# Shaping a nanobody against an archaeal UPF0179 protein

One lysine stood out on the surface of UPF0179 protein AYL31_009120, from an unclassified Candidatus Bathyarchaeota. The starting nanobody surrounded it, offering an acid for its charged tip and several other side chains for its long stem. Every structure and outcome here was computed, and none was measured.

The target, possibly one domain of the protein: MGGENLGRERRHIITLIGPGQAKLGMRFLHKGGTPKCEDCQYRRVCIENLEPGRIYKIVGVREKTLFCDAYGMEMVVVEVSESEVEAAIPSGSAIEGAIISFKTPECMEDDCENYRLCFPEGLKNGDRSQILEVDGSLRCRLGIPLRRVRLLRVRS

The starting nanobody: EVQLVESGGGLVQAGGSLRLSCAASGFISNIFEETWYRQAPGKEREWVAAIILPRVIHYADSVKGRFTISRDNSKNTVYLQMNSLKPEDTAVYYCNVEIILKDGYYDEYWGQGTQVTVSS

Co-folded model of the target and the binder:
Amino acid sequence: MGGENLGRERRHIITLIGPGQAKLGMRFLHKGGTPKCEDCQYRRVCIENLEPGRIYKIVGVREKTLFCDAYGMEMVVVEVSESEVEAAIPSGSAIEGAIISFKTPECMEDDCENYRLCFPEGLKNGDRSQILEVDGSLRCRLGIPLRRVRLLRVRS
Amino acid sequence: EVQLVESGGGLVQAGGSLRLSCAASGFISNIFEETWYRQAPGKEREWVAAIILPRVIHYADSVKGRFTISRDNSKNTVYLQMNSLKPEDTAVYYCNVEIILKDGYYDEYWGQGTQVTVSS
């Protein structure tokens, strides 16, 4: 009577977000709490359940709210998952479905047109990531053969 | 394994009342939310009432003023008092408990459901 109907869905994270951002598909960078959040009764569901520096995507919006004393407003209960991130990786590693260890290049070209792909928000050196999609080649000023990819971090 | 067991459903005439109970078979830690859902034949499951941290209560507009959710901590049981019942309230009612795991993800327990039928 049991196993199939346990219905455990454990891949989404519950969090709180302002009403202006509480829309399906909206993405946000989690920066952590402010000092006002240190004594908040909702800290475990609002701040501590997300990793600072990661991008999350809203995959569910609930009709329920909780009052946030720090901002003096009602916050919406939402479901999120960690978002995939577009990045540039060496062409030799760009195999769809493969798991890689993401690494930012040794590059000082901070005005490069590919900067945000080579140094993407939401990923850090050493992040194990699955390549979900391999897109076109990128022009690299240093001559490195790069591909545009969509990555999803794999937690170990 | 902890299981949720609903009881209190049945057949009732419009305007009547029923009290549903949801009892947990054991201790559940780190509860975030306890919710009653309902699902009528051919329709999507919808929430009707919830208690979330620490005692914040929400009701769906369709039941507000008629249904009351409550919890008896000594019995580890959640109740749904349903008054002024309408034929539109006819559905299978489910109890749901959501917990927050240490890794930040949520998990949930569901009961088997109890049938509520409101005749005109």

Numbering runs sequentially along each chain, without an antibody scheme. The lysine was the target's Lys64, on a strand shared with Arg62 and Leu66. Nearby lay a hydrophobic patch of Ile14, Val45 and Val77, and the binder's CDR3 ran beside the target's Arg10 to Ile13. Each step changed the working design, the best one so far.

## Step 1: I52T, G104P and Y105N

The computed result of I52T, G104P and Y105N was far weaker binding, with no reliable pose. The binder's Ile52 had rested on the target's Lys64 and Leu66, and Tyr105 along its Arg10 to Ile13. Smaller polar replacements may have cost packing, while proline would restrict a flexible glycine position.

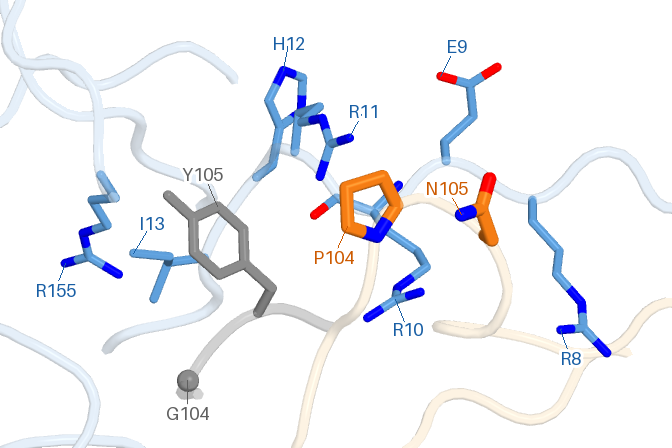
Y105N and G104P on the earlier pose beside target Arg8 to Ile13, with old side chains gray, new ones orange and target residues blue. Each close-up shows one of several predicted models, with close polar atoms joined by dashes; the text goes by what most predictions agree on, which may be fewer bonds.

## Step 2: E33W

E33W yielded a binder predicted to grip far less firmly, and its placement became uncertain. Glu33 in CDR1 had formed salt bridges with the target's Arg62 and Lys64. Tryptophan, bulky and uncharged, could replace neither.

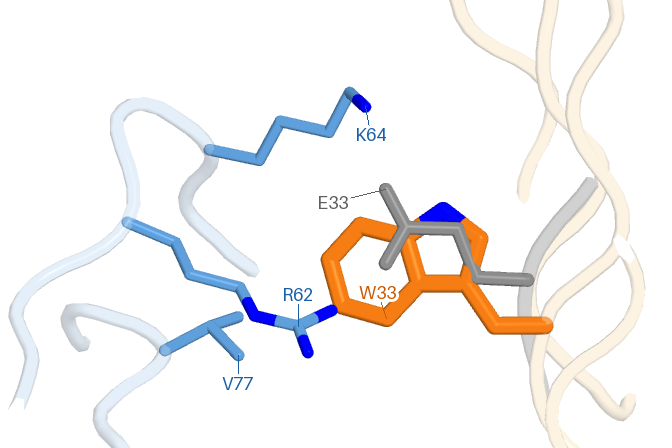
E33W with target Arg62, Lys64 and Val77.

## Step 3: E33D, G104L and Y109D

Following E33D, G104L and Y109D, the binder was expected to hold far less tightly and found no convincing pose. Aspartate kept Glu33's charge but might have been too short to bridge the target's Arg62 and Lys64. The other changes could also have mattered, although the binder's Gly104 had only grazed the target and Tyr109 had made no lasting contact.

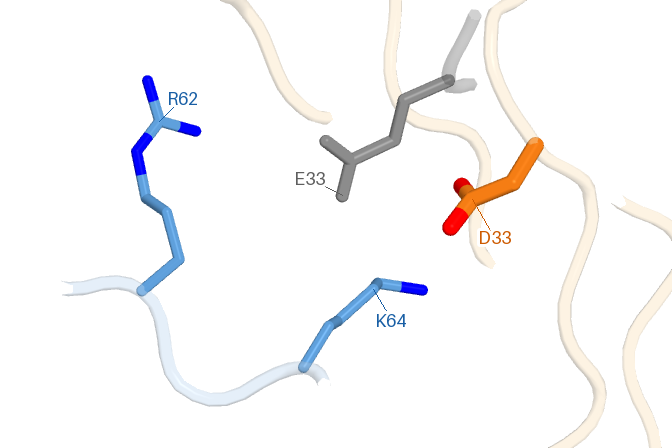
E33D with target Arg62 and Lys64.

## Step 4: T35F, I52L, V56Y and L101G

Together, T35F, I52L, V56Y and L101G seemed highly unfavorable to predicted binding, leaving the pose unresolved. The binder's Thr35, Ile52 and Val56 had sat around the target's Lys64 and Leu66, where two new rings may have caused crowding. Glycine also removed the binder side chain that had leaned on the target's Arg10.

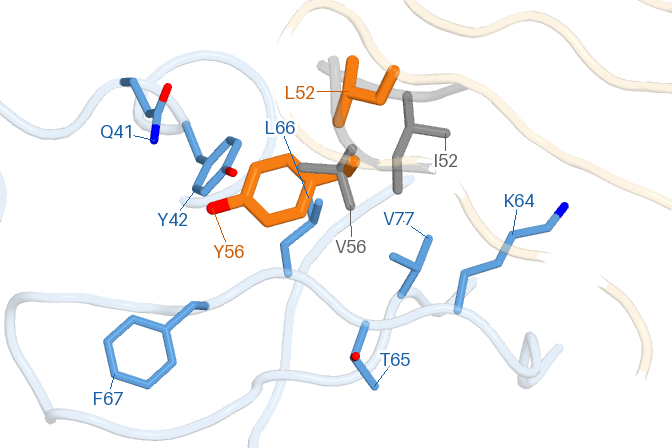
V56Y and I52L on the earlier pose near target Tyr42, Lys64 and Leu66.

## Step 5: I52Y, D103G, Y105M and Y109F

For I52Y, D103G, Y105M and Y109F, the calculation gave much weaker binding and no dependable pose. Tyrosine may have been too large for Ile52's place against the target's Lys64 and Leu66, and methionine lacked Tyr105's flat face. The binder's Asp103 and Tyr109 had made little or no contact.

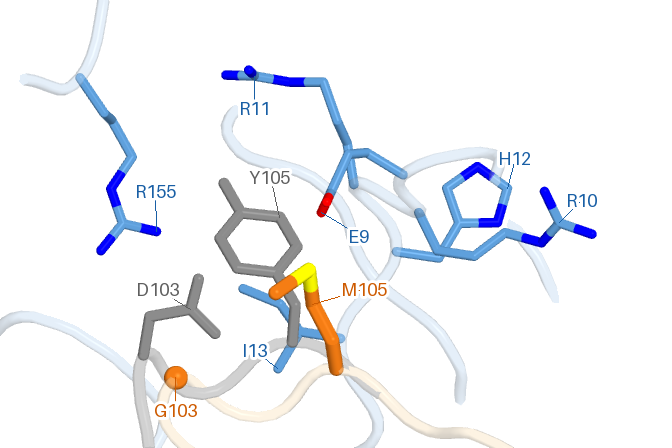
Y105M and D103G with target Glu9 to Ile13 and Arg155.

## Step 6: I52L, V56T and G104H

I52L, V56T and G104H produced a firmer predicted grip, and this became the working design. Leu52 and Thr56 preserved the CDR2 packing around the target's Leu66. Where glycine had hardly reached, His104 hydrogen-bonded to the backbone of the target's Glu48 and lay against its Asn49. The pose shifted, and the binder's Tyr106 gained a hydrogen bond to the target's Glu79. The new bonds plausibly helped, but no change was tested alone.

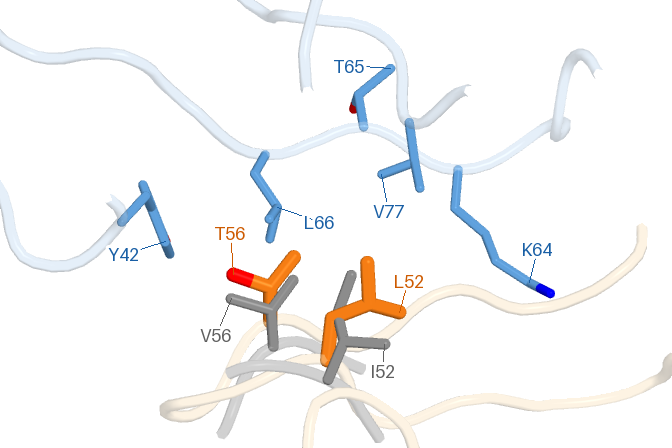
I52L and V56T near target Lys64, Thr65 and Leu66.

## Step 7: I57T, E98Q, D107S and Y109F

After I57T, E98Q, D107S and Y109F, the binder was predicted to bind more tightly, and all four were kept. Two previously unengaged CDR3 positions reached the target's N-terminal loop: Ser107 hydrogen-bonded to the Arg8 backbone, and Phe109 settled against Gly7. The binder's Gln98 made a hydrogen bond to the target's Arg62 in place of a salt bridge, while position 57 stayed out of contact. The longer CDR3 footprint may explain the gain.

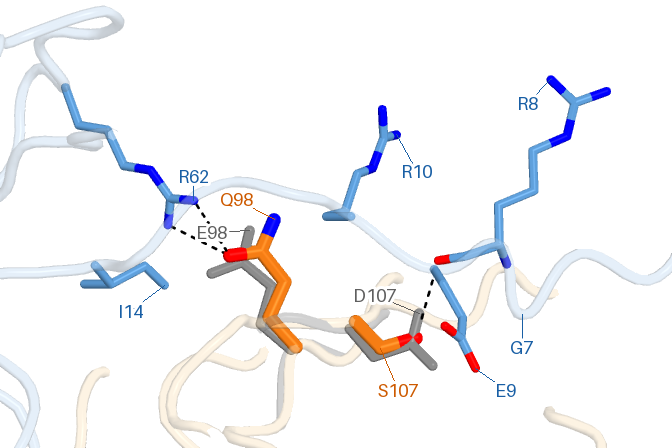
E98Q and D107S with target Gly7 to Arg10, Ile14 and Arg62.

## Step 8: H58Y

H58Y appeared unfavorable to modelled binding and was dropped. Like His58, tyrosine touched the target's Lys64 and hydrogen-bonded to its Thr65 backbone, but it no longer packed against Thr65. The larger ring probably fitted this strand less snugly.

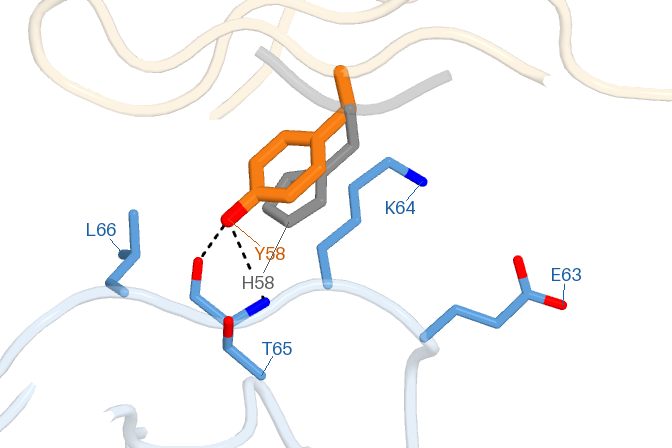
H58Y beside target Glu63 to Leu66.

## Step 9: T56V, Q98E, H104G and F109Y

Computed binding weakened with T56V, Q98E, H104G and F109Y, all returns to starting residues. The binder's Val56 still met the target's Leu66, Glu98 regained its salt bridge to Arg62, and Tyr109 touched Leu6 instead of Gly7. Losing His104's hold on the target's Glu48 and Asn49 was a plausible cause, despite a new hydrogen bond from the binder's Leu53 backbone to the target's Tyr42.

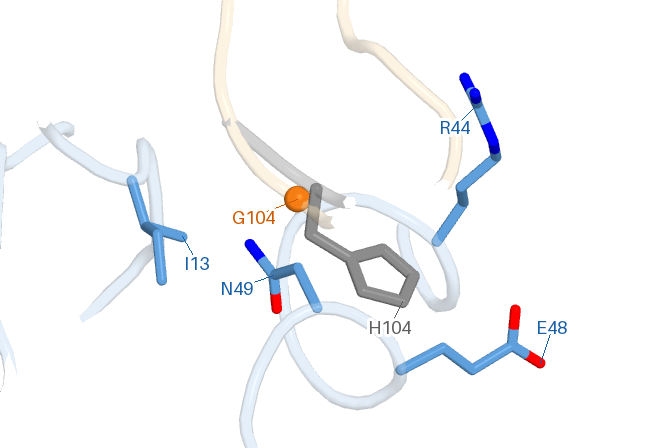
H104G with target Ile13, Arg44, Glu48 and Asn49.

## Step 10: F32R

F32R gave a binder with a far looser predicted grip and no trustworthy pose. Phe32 in CDR1 had nestled among the target's Ile14, Val45, Leu66 and Val77. Arginine would put a charge into that oily patch, close to the target's own Arg62.

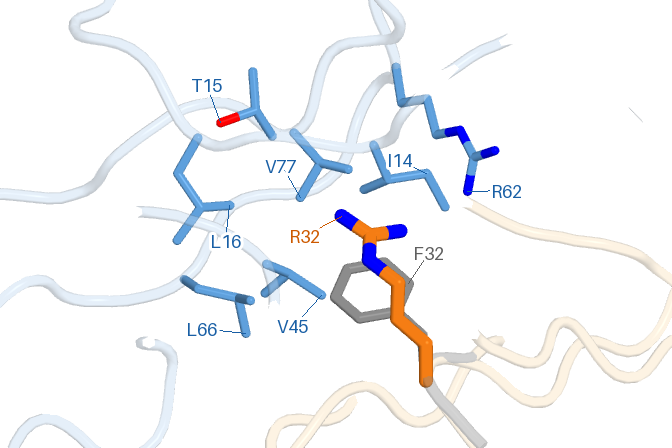
F32R on the earlier pose among target Ile14, Val45, Arg62, Leu66 and Val77.

## Step 11: P54L

Following P54L, the binder was expected to bind more tightly, and the change was carried forward. The contacts explained this poorly. Pro54 had touched the target's Gln41 and Tyr42, whereas leucine made no stable contact, and the binder's Ile100 lost touch with the target's Val45. Removing proline may have relaxed CDR2, since neighboring Arg55 gained a hydrogen bond to the target's Gln41.

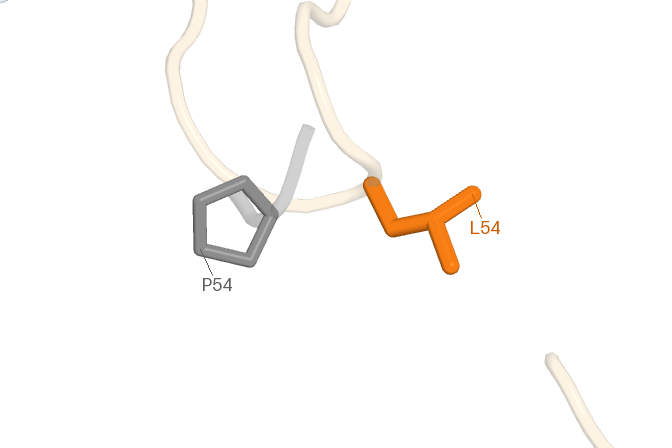
P54L with the old binder laid onto the new pose and no target residue close enough to draw.

## Step 12: F32V, E108Q and F109Y

F32V, E108Q and F109Y looked strongly unfavorable in the prediction, which settled on no clear pose. Valine was hydrophobic but probably too small to fill Phe32's patch. Glutamine could not keep Glu108's salt bridge to the target's Arg10, and tyrosine added a hydroxyl where Phe109 had met the target's Leu6 and Gly7.

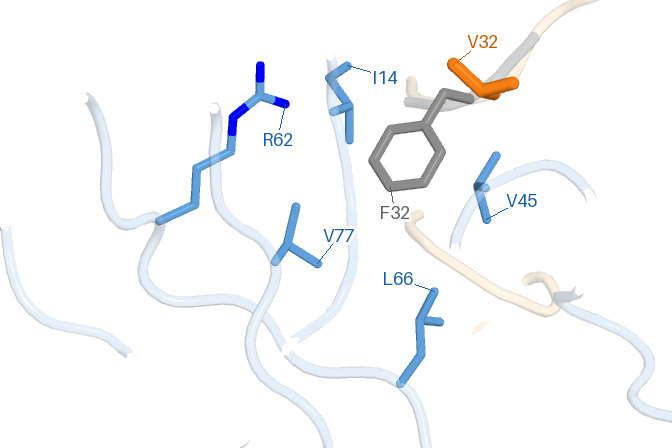
F32V on the earlier pose among target Ile14, Val45, Leu66 and Val77.

## Step 13: F32S, L101M, Y105N and F109L

With F32S, L101M, Y105N and F109L, computed binding was much weaker and the pose unreliable. Three rings vanished from the binder at once, from the hydrophobic patch, the target's Arg11 to Ile13, and its Leu6 and Gly7. Exchanging Leu101 for methionine, beside the target's Glu9, was chemically milder.

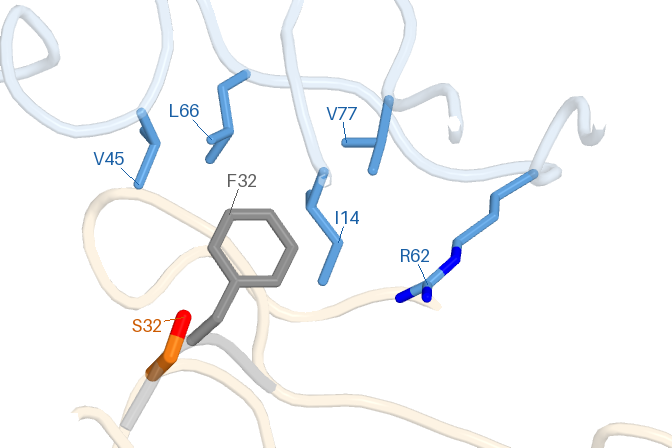
F32S on the earlier pose near target Ile14, Val45, Leu66 and Val77.

## Step 14: T56A, H104I, S107I and E108L

T56A, H104I, S107I and E108L left a binder predicted to hold far less firmly, without a credible pose. The new CDR3 side chains could not reproduce the hydrogen bonds to the target's Glu48 and Arg8 backbones or the salt bridge to its Arg10. Alanine also offered the target's Leu66 less surface.

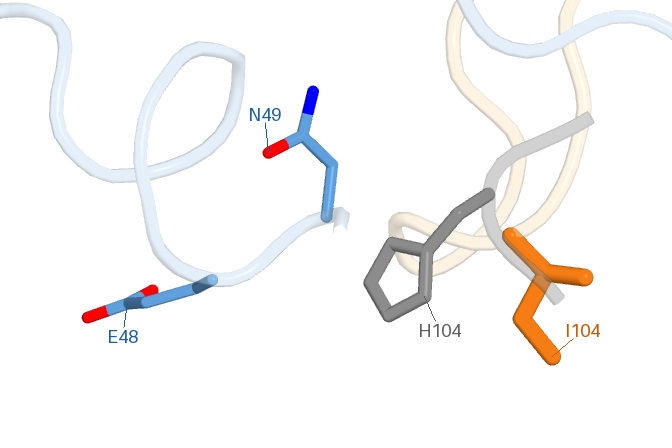
H104I on the earlier pose beside target Glu48 and Asn49.

## Step 15: R55K, H58F and Q98E

After R55K, H58F and Q98E, the binder was expected to bind less tightly. Its Lys55 kept the hydrogen bond to the target's Gln41, and its Glu98 and Asp103 gained salt bridges to the target's Arg62 and Arg11. However, Phe58 lost both packing and hydrogen bonding with the target's Thr65, and the binder's Trp47 stopped packing against the target's Glu63. Those losses may have outweighed the new charge pairs.

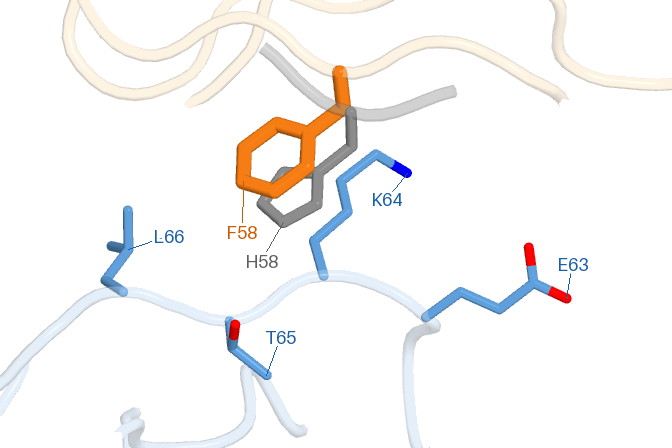
H58F beside target Glu63 to Leu66.

## Step 16: Y105E

Y105E seemed very unfavorable to predicted binding. Glutamate formed a salt bridge with the target's Arg11 but gave up tyrosine's packing on His12 and Ile13. The binder's Tyr106 also lost its backbone hydrogen bond to the target's His12, and Phe109 left the target's Leu6, suggesting that the ring had steadied CDR3.

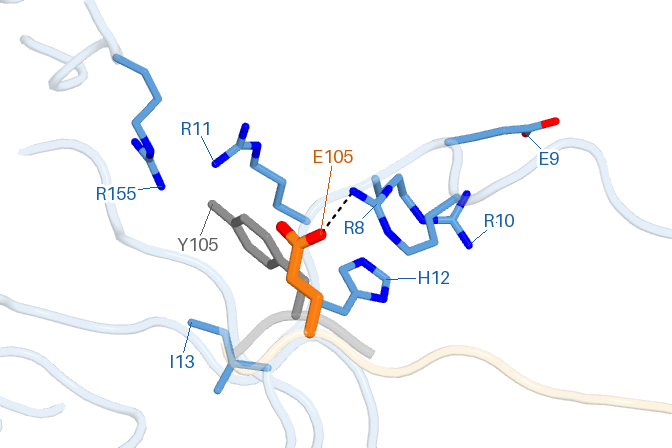
Y105E with target Arg8 to Ile13 and Arg155.

## The resulting design

The best design came from step 11 and carried I52L, P54L, V56T, I57T, E98Q, G104H, D107S and Y109F. It was predicted to bind far better than the starting nanobody, with a confidently modelled interface.

Its sequence: EVQLVESGGGLVQAGGSLRLSCAASGFISNIFEETWYRQAPGKEREWVAAILLLRTTHYADSVKGRFTISRDNSKNTVYLQMNSLKPEDTAVYYCNVQIILKDHYYSEFWGQGTQVTVSS

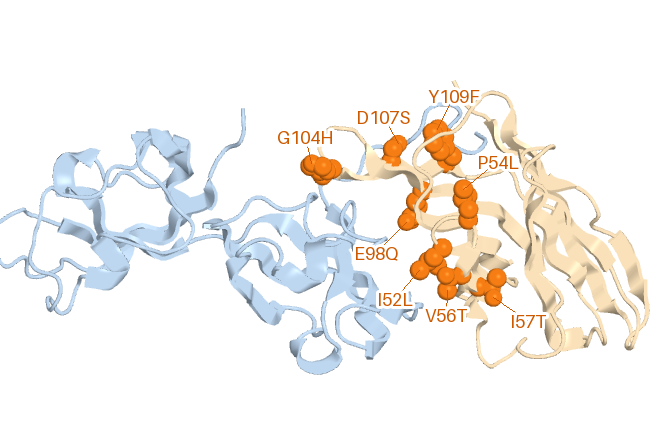
The final complex, with the target pale blue, the binder pale orange and side chains differing from the start as orange spheres.

## What this target wants

The predictions favored a large hydrophobic ring at binder position 32 for the target's Ile14, Val45, Leu66 and Val77, and glutamate at 33 for its Arg62 and Lys64. In CDR2, they favored compact side chains at 52 and 56, leucine over proline at 54, and histidine at 58 against the target's Thr65.

In CDR3, they favored tyrosines at 105 and 106 around the target's His12, and Glu108 opposite its Arg10. The binder's Gln98, His104, Ser107 and Phe109 also belonged to the preferred pattern, though each arrived alongside other changes.

The predictions argued against putting a charge into the hydrophobic patch, crowding the target's Lys64, or stripping polar side chains from CDR3. Above all, they discouraged trading a well-seated ring for a salt bridge, however inviting the target's arginines looked.